Researcher: The target is ethanolamine-phosphate cytidylyltransferase from Rhodobacterales: MTTVFTEGVFDLLHANHLRLLSEARAMGTRLIVGVTPDEDAIAYKRRPILTLPERMDHVRATGMADLVVECPTMFGAHLSADFLDRHGIGLVVYGGTGWEDFYRVPIARGIFRRVPYHAGISTSMILARIAERGEGDSKH

The starting minibinder is: MSSKLTLEEFYEEFDDELIKAVDEFRETGNIEKFLKKYSKIHKKFIRIYRKFYKNGGDFSDKKIQ

Modelled complex:
């Protein structure tokens, strides 16, 4: 009886996104997926190729999520106790390193877990392959 | 002969198709063609993935949660 939360940009959904979703789902009985809004993604790294509604629809199509939401904003904020409590979130799963300040509430509650990043393609590798040939598409 | 993919083979095939679409974009420069091809790849592989989990992990290696 554990509601799991995981979040990401989920732009150009690929195999490592599916690995994350399946691993997160396996850790509980319900999975909520947060999808990063465009403004947060831009400030973090780059404007996504797909729109927020398109990225949310792609996550919904996997069938792995019981609920897909726009992720709370990351800049100047953190994953709040209010957000966790409203959704009954008992575990937060992240597929990477860093971001300890954003996740400080679930860390302090002892409900934060990292899953290993898997070898394989990423959105960054896809975009780097485009830039290598096309010269400056989507560069910062 | 097994009709089943392993989950790892599925992931590799999905990513390989994505890379092929990117390589085609690099030759044509046509982002709209890339996005249409991406959409078809996504629809195809996500339908298979969803069926895998709906049917109890029928890639021979996995259980549904």
């Amino acid at each position: 009886m554990t509601t799991v939360f995981t979040e990401g940009v989920f732009d150009l959904l690929h195999a490592n996104h599916l690995r994350l979703l399946s691993e997160a789902r396996a850790m509980g009985t319900r999975l909520i997926v947060g999808v990063t809004p465009d403004e947060d993604a831009i400030a973090y790294k780059r404007r996504p190729i797909l729109t927020l509604p398109e990225r949310m629809d792609h996550v919904r199509a996997t069938g792995m999520a019981d609920l897909v939401v726009e992720c709370p904003t990351m800049f100047g904020a953190h994953l709040s106790a209010d957000f966790l409590d409203r959704h009954g979130i008992g575990l937060v799963v992240y597929g990477g390193t860093g971001w300890e300040d954003f996740y400080r509430v679930p860390i302090a509650r002892g409900i934060f877990r990292r899953v290993p990043y898997h070898a394989g393609i990423s959105t960054s590798m896809i975009l780097a392959r485009i830039a290598e040939r096309g010269e400056g598409d989507s560069k910062h | 002969m097994s009709s089943k993919l392993t989950l790892e083979e599925f992931y590799e095939e999905f990513d390989d198709e994505l890379i092929k679409a990117v390589d085609e974009f690099r030759e044509t420069g046509n982002i709209e063609k890339f996005l249409k091809k991406y959409s078809k790849i996504h629809k195809k592989f996500i339908r298979i993935y969803r069926k895998f989990y709906k049917n109890g992990g029928d890639f021979s290696d996995k259980k549904i949660q």

Modeller: Every structure and effect on binding here is a computed prediction, not a measurement.

Researcher: Binder Tyr49 lies against target Leu18 and Met64, hydrogen-bonding to the Leu18 backbone. Would Tyr49Phe bind any differently?

Modeller: Yes, more strongly in the prediction, so it becomes the incumbent, the design we build on. Phenylalanine loses the hydrogen bond but keeps both neighbours, suggesting this greasy patch prefers a ring without the hydroxyl.

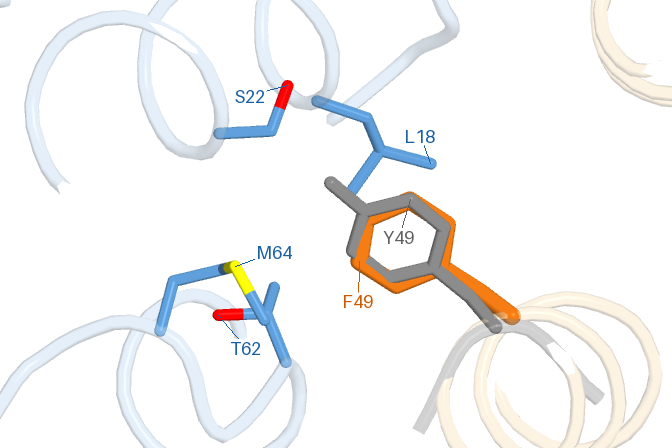
Tyr49Phe, with the old side chain gray, the new one orange, and target Leu18, Ser22, Thr62 and Met64 blue. Throughout, dashed lines are the polar contacts of just the one model drawn; the description keeps to bonds found in a majority of the models.

Researcher: Binder Ile19 touches target Ile126. How does binding shift, if at all, with Ile19Leu?

Modeller: Predicted binding doesn't shift, so the incumbent stays. Leucine meets target Ile121 and Arg129 instead, apparently an even trade.

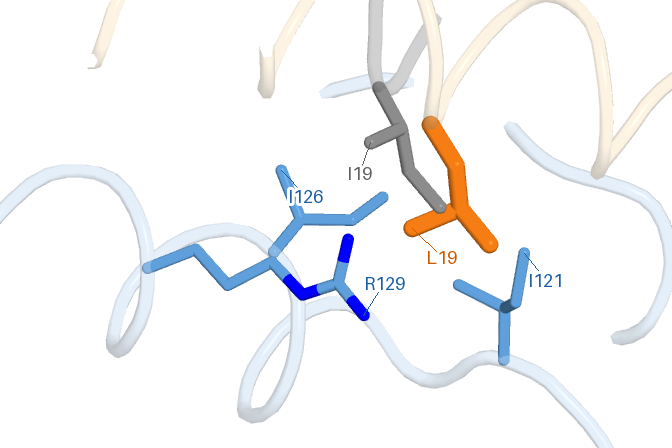
Ile19Leu with target Ile121, Ile126 and Arg129.

Researcher: Binder Phe10, Phe14 and Ile46 all touch target Leu18. Phe14 also meets target Leu13, His14 and Ala15, and Ile46 meets Ala61 and Thr62. How do Phe10Tyr, Phe14Val and Ile46Met fare together?

Modeller: Far worse in the prediction, and they are dropped. The binder has no reliable placement. Shrinking Phe14 may leave a cavity, but no mutation can be singled out.

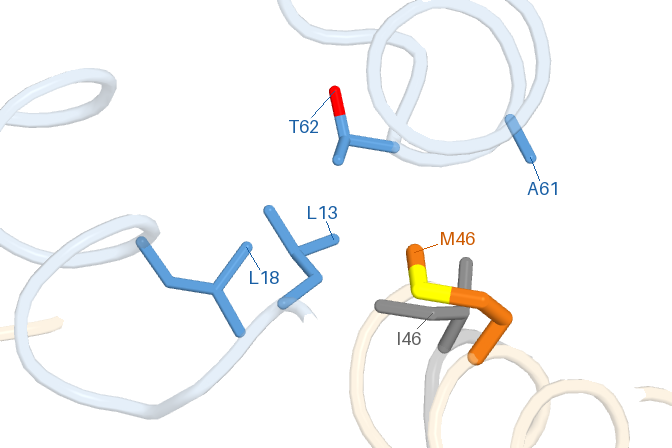
Ile46Met with target Leu13, Leu18, Ala61 and Thr62.

Researcher: Binder Phe49 rests on target Leu18 and Met64. Would Phe49Asn bind differently?

Modeller: Yes, far more weakly by prediction, so Phe49 stays. No dependable pose emerges; a small polar amide probably cannot cover this nonpolar patch.

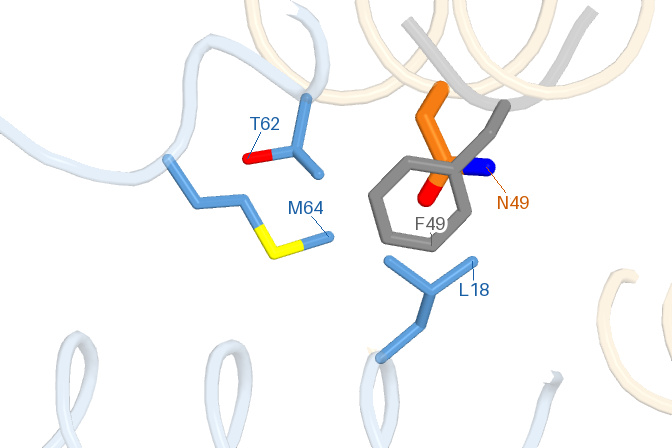
Phe49Asn with target Leu18, Thr62 and Met64.

Researcher: Binder Ile46 sits against target Leu18, Ala61 and Thr62. Does binding shift with Ile46Asn?

Modeller: Predicted binding shifts sharply downward, and Ile46 stays. The pose becomes uncertain, perhaps because burying an amide without hydrogen-bond partners is costly.

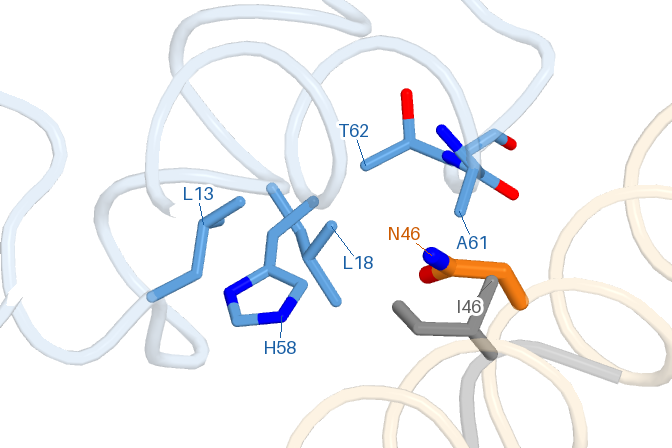
Ile46Asn with target Leu18, Ala61 and Thr62.

Researcher: Binder His42, on the second helix, touches target His58. How does His42Phe fare?

Modeller: It is predicted to fare better and becomes the incumbent. Phenylalanine keeps target His58 and adds Leu13 and Ala61, so the larger, nonpolar ring probably fills this site more completely.

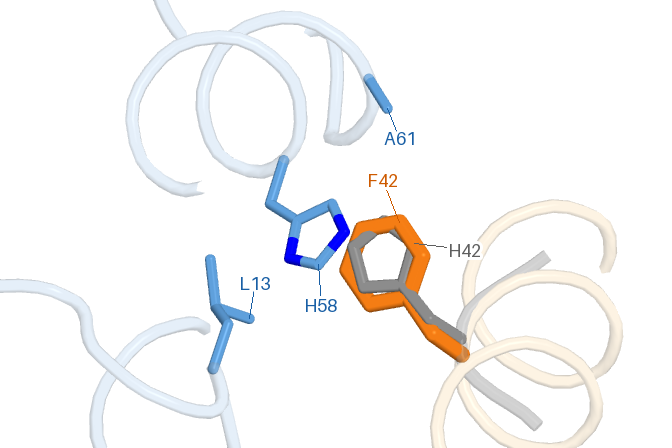
His42Phe with target Leu13, His58 and Ala61.

Researcher: Binder Asp15 touches target Ala15 and hydrogen-bonds to its backbone. Would Asp15His bind differently?

Modeller: Yes, more weakly as modelled, so Asp15 stays. Histidine touches target Ile121 but loses the hydrogen bond, which a compact carboxylate is probably better placed to accept.

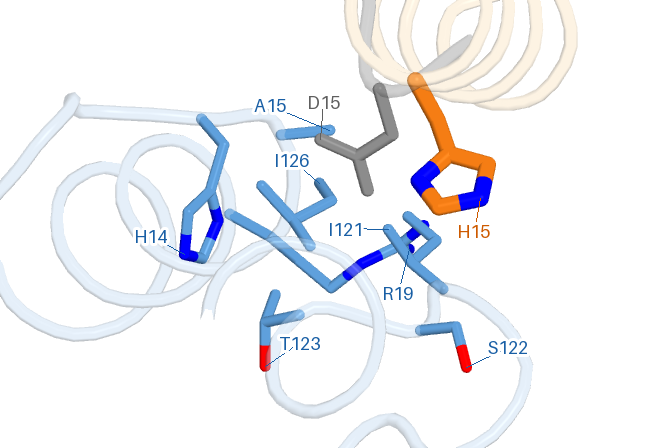
Asp15His with target His14, Ala15 and Ile121.

Researcher: Binder Phe10, Leu18 and Tyr53 touch target Leu18, His14 and Met64, respectively. How does binding shift with Phe10Met, Leu18Ile and Tyr53Met?

Modeller: Upward in the prediction, making this variant the incumbent. Met10 has no stable contact, Ile18 keeps target His14 and adds Ile126, and Met53 keeps target Met64. Binder Phe49 also gains target Thr62. Packing may be snugger, though the credit cannot be divided.

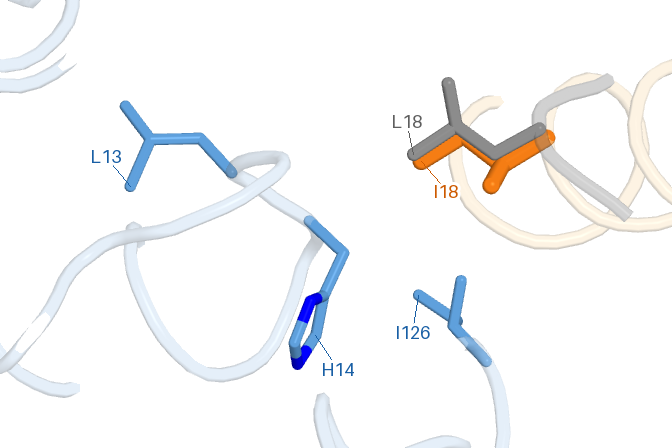
Leu18Ile with target Leu13, His14 and Ile126.

Researcher: Binder Ile19 now touches target Ile121 and Arg129, while binder Ile31 has no stable partner. Binder Arg26 lies against like-charged target Arg129 and Arg133, with a backbone hydrogen bond to Arg133 and a salt bridge to Glu132. How do Ile19Leu, Arg26Glu and Ile31Phe fare?

Modeller: About equally by prediction, so the incumbent stays. Glu26 moves the salt bridge to target Arg129, Phe31 reaches target Ile49 and Ile130, and Leu19 keeps only Ile121. Binder Phe14 loses target Ala15 and binder Ile18 loses Ile126, so gains and losses may cancel.

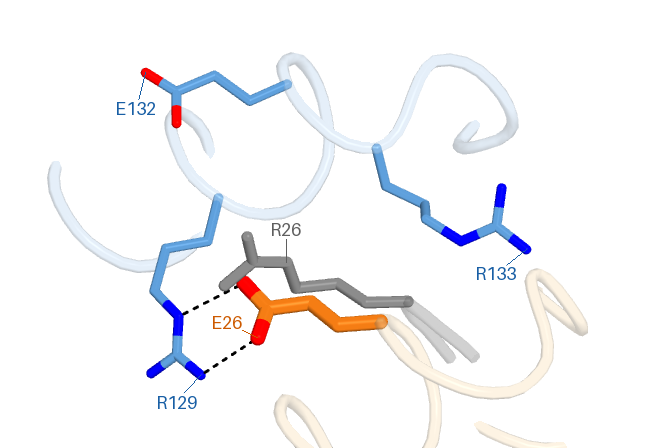
Arg26Glu with target Arg129, Glu132 and Arg133.

Researcher: Binder Arg50 touches target Thr62 and hydrogen-bonds to the Ala61 backbone. Would Arg50Lys, with Ile19Leu and Ile31Phe, change binding?

Modeller: No, predicted binding is essentially unchanged, and none is kept. Lys50 retains only target Thr62, Leu19 retains Ile121, and Phe31 reaches Ile49. That gain may offset the losses, which include binder Ile18 leaving target Ile126 and binder Arg26 leaving Arg133.

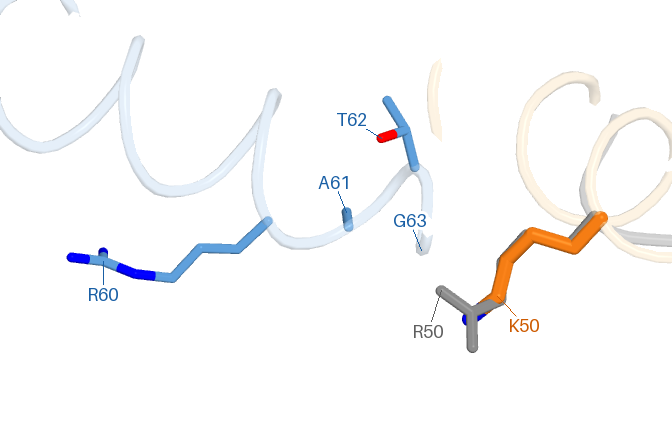
Arg50Lys with target Ala61 and Thr62.

Researcher: From those same incumbent contacts, does binding shift with Ile19Leu, Arg26Glu and Arg50Lys?

Modeller: No shift is predicted, and the incumbent stands. Glu26 pairs with target Arg129, but Leu19 leaves that arginine, Lys50 lacks the hydrogen bond, and binder Ile18 loses target Ile126. The exchange seems neutral.

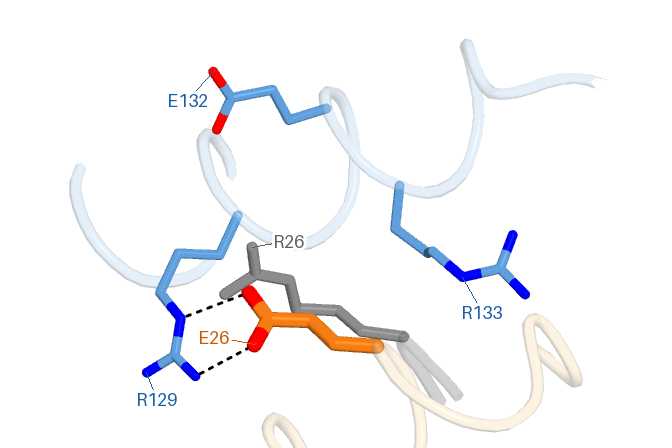
Arg26Glu with target Arg129, Glu132 and Arg133.

Researcher: With binder Ile19 against target Ile121 and Arg129, how does Ile19Leu alone fare in this incumbent?

Modeller: About equally as computed, so Ile19 stays. Leucine keeps both contacts, suggesting either isomer fits.

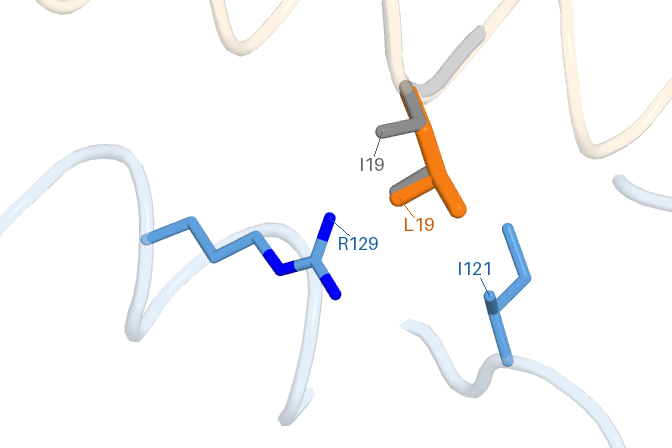
Ile19Leu with target Ile121 and Arg129.

Researcher: Would Arg50Lys alone, where arginine meets target Ala61 and Thr62, bind differently?

Modeller: Essentially no differently in the prediction, so Arg50 stays. Lysine keeps Thr62 without the hydrogen bond to Ala61, which therefore looks dispensable.

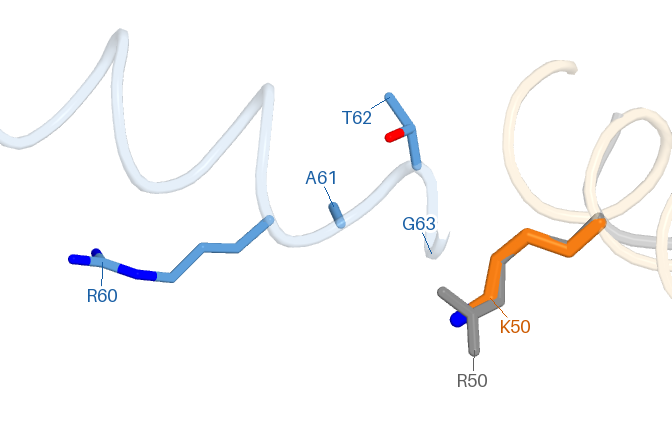
Arg50Lys with target Ala61 and Thr62.

Researcher: Binder Phe49 covers target Leu18, Thr62 and Met64, next to Arg50, while binder Ile64, in a loop, has no stable contact. How does binding shift with Phe49Met, Arg50Gln and Ile64Val?

Modeller: Steeply downward by prediction, and the variant is dropped. Met49 only grazes target Met64, Gln50 only grazes Ala61, and Val64 stays unengaged. Binder Met53 moves from target Met64 to Gly63, while binder Phe59 reaches Met64. Binder Ile46 and Phe14 lose target Leu18 and Ala15, respectively. Losing the ring may unsettle the patch, though that mutation isn't isolated.

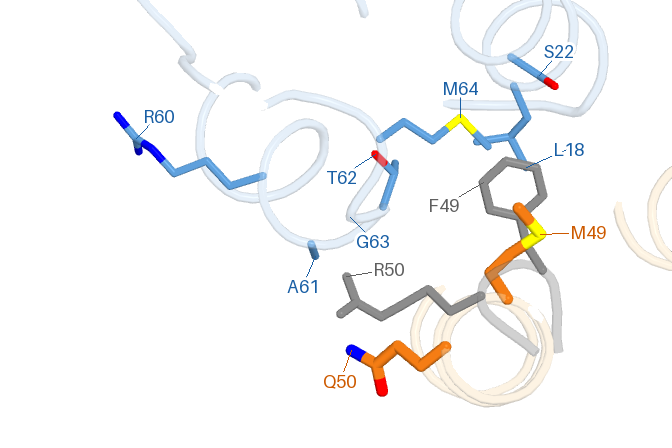
Phe49Met and Arg50Gln with target Leu18, Ala61, Thr62 and Met64.

Researcher: Binder Arg26 meets target Arg129, Glu132 and Arg133. How does Arg26Glu fare alone?

Modeller: About equally as modelled, so Arg26 stays. Glutamate keeps the backbone bond to Arg133 and pairs with Arg129, while binder Ile18 loses target Ile126. One salt bridge seemingly substitutes for another.

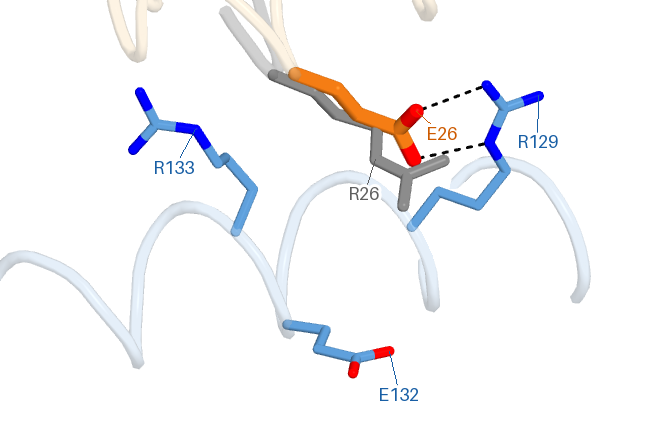
Arg26Glu with target Arg129, Glu132 and Arg133.

Researcher: Beside Arg26, binder Glu27 just brushes target Arg133. Would Ile19Leu, Arg26Trp and Glu27Leu together change binding?

Modeller: No real change is predicted, and none is kept. Trp26 lies against target Arg129 and Arg133, keeping the backbone bond, while neither leucine makes lasting contact. Binder Phe14 and Ile46 lose target Ala15 and Ala61, respectively. The contacts don't explain why these losses are tolerated.

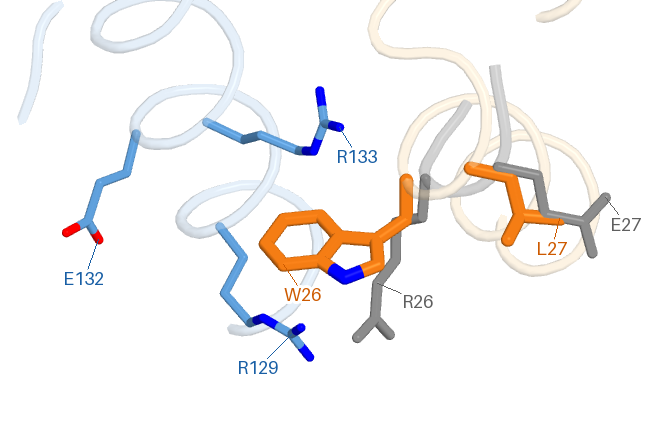
Arg26Trp and Glu27Leu with target Arg129, Glu132 and Arg133.

Researcher: Binder Lys37, on the second helix, has no stable target contact. Does binding shift with Lys37Asn?

Modeller: Not in the prediction, so Lys37 stays. Asparagine doesn't engage the target either, which probably explains it.

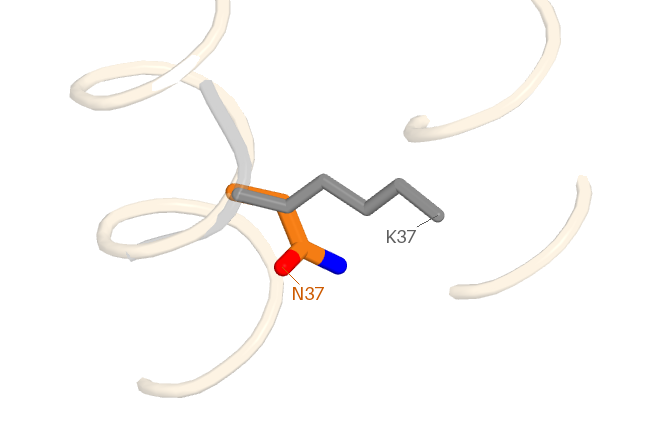
Lys37Asn, with no target residue near enough to draw.

Researcher: Binder Asp23 forms a salt bridge with target Arg129. Binder Phe25 touches target Ile130, Arg133 and Glu135, and binder Thr28 grazes Arg133. How do Asp23Trp, Phe25Tyr and Thr28Asp fare?

Modeller: About equally by prediction, and the incumbent stands. Trp23 and Asp28 make no lasting contact, and Tyr25 keeps only Ile130. Binder Arg26 also stops packing against target Arg133. These contacts may contribute little, as is common for charges near solvent.

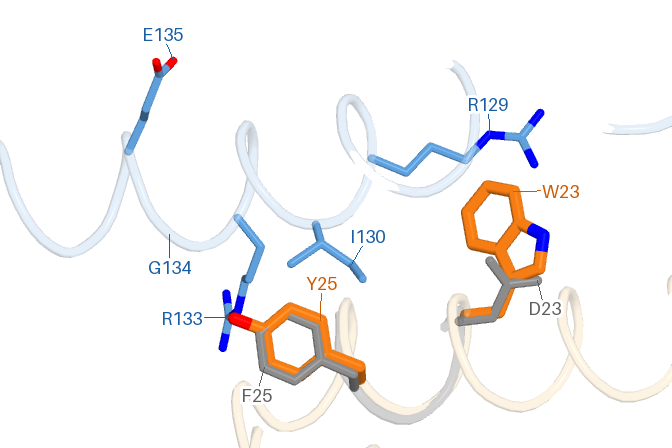
Phe25Tyr and Asp23Trp with target Arg129, Ile130, Arg133 and Glu135.

Researcher: Binder Val22 rests on target Arg129. Would Val22Leu bind differently?

Modeller: No, predicted binding is about the same, so Val22 stays. Leucine adds target Ile126, but binder Asp23 and Arg26 lose their salt bridges, possibly cancelling a small gain.

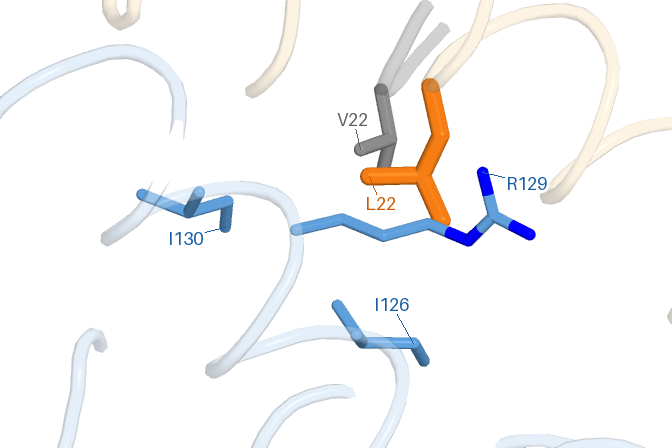
Val22Leu with target Ile126, Arg129 and Ile130.

Researcher: Which design comes out best overall?

Modeller: The one carrying Phe10Met, Leu18Ile, His42Phe, Tyr49Phe and Tyr53Met, whose interface is confidently modelled and predicted to be far better than the start: MSSKLTLEEMYEEFDDEIIKAVDEFRETGNIEKFLKKYSKIFKKFIRIFRKFMKNGGDFSDKKIQ

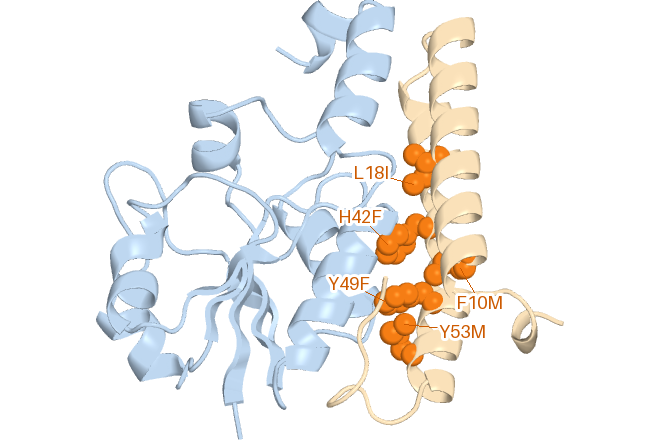
The final complex, with the target pale blue, the binder pale orange and the mutated side chains as orange spheres.

Researcher: What does this target want from a binder?

Modeller: The predictions favor a nonpolar face on the binder's second helix: phenylalanine at 42 against target Leu13, His58 and Ala61, isoleucine at 46 against target Leu18, Ala61 and Thr62, and phenylalanine at 49 against target Leu18, Thr62 and Met64.

On the first helix, they favor Asp15 bonding to the target Ala15 backbone, and probably the large Phe14 ring beside it. Binder Met10, Ile18 and Met53 are supported only as a group. Positions 19, 22, 23 and 26, facing target Arg129, tolerate the mutations tried without predicted gain.

The predictions argue against asparagine at 46 or 49 and histidine at 15 and, less certainly, against swapping the rings at 14 and 49 for smaller nonpolar side chains.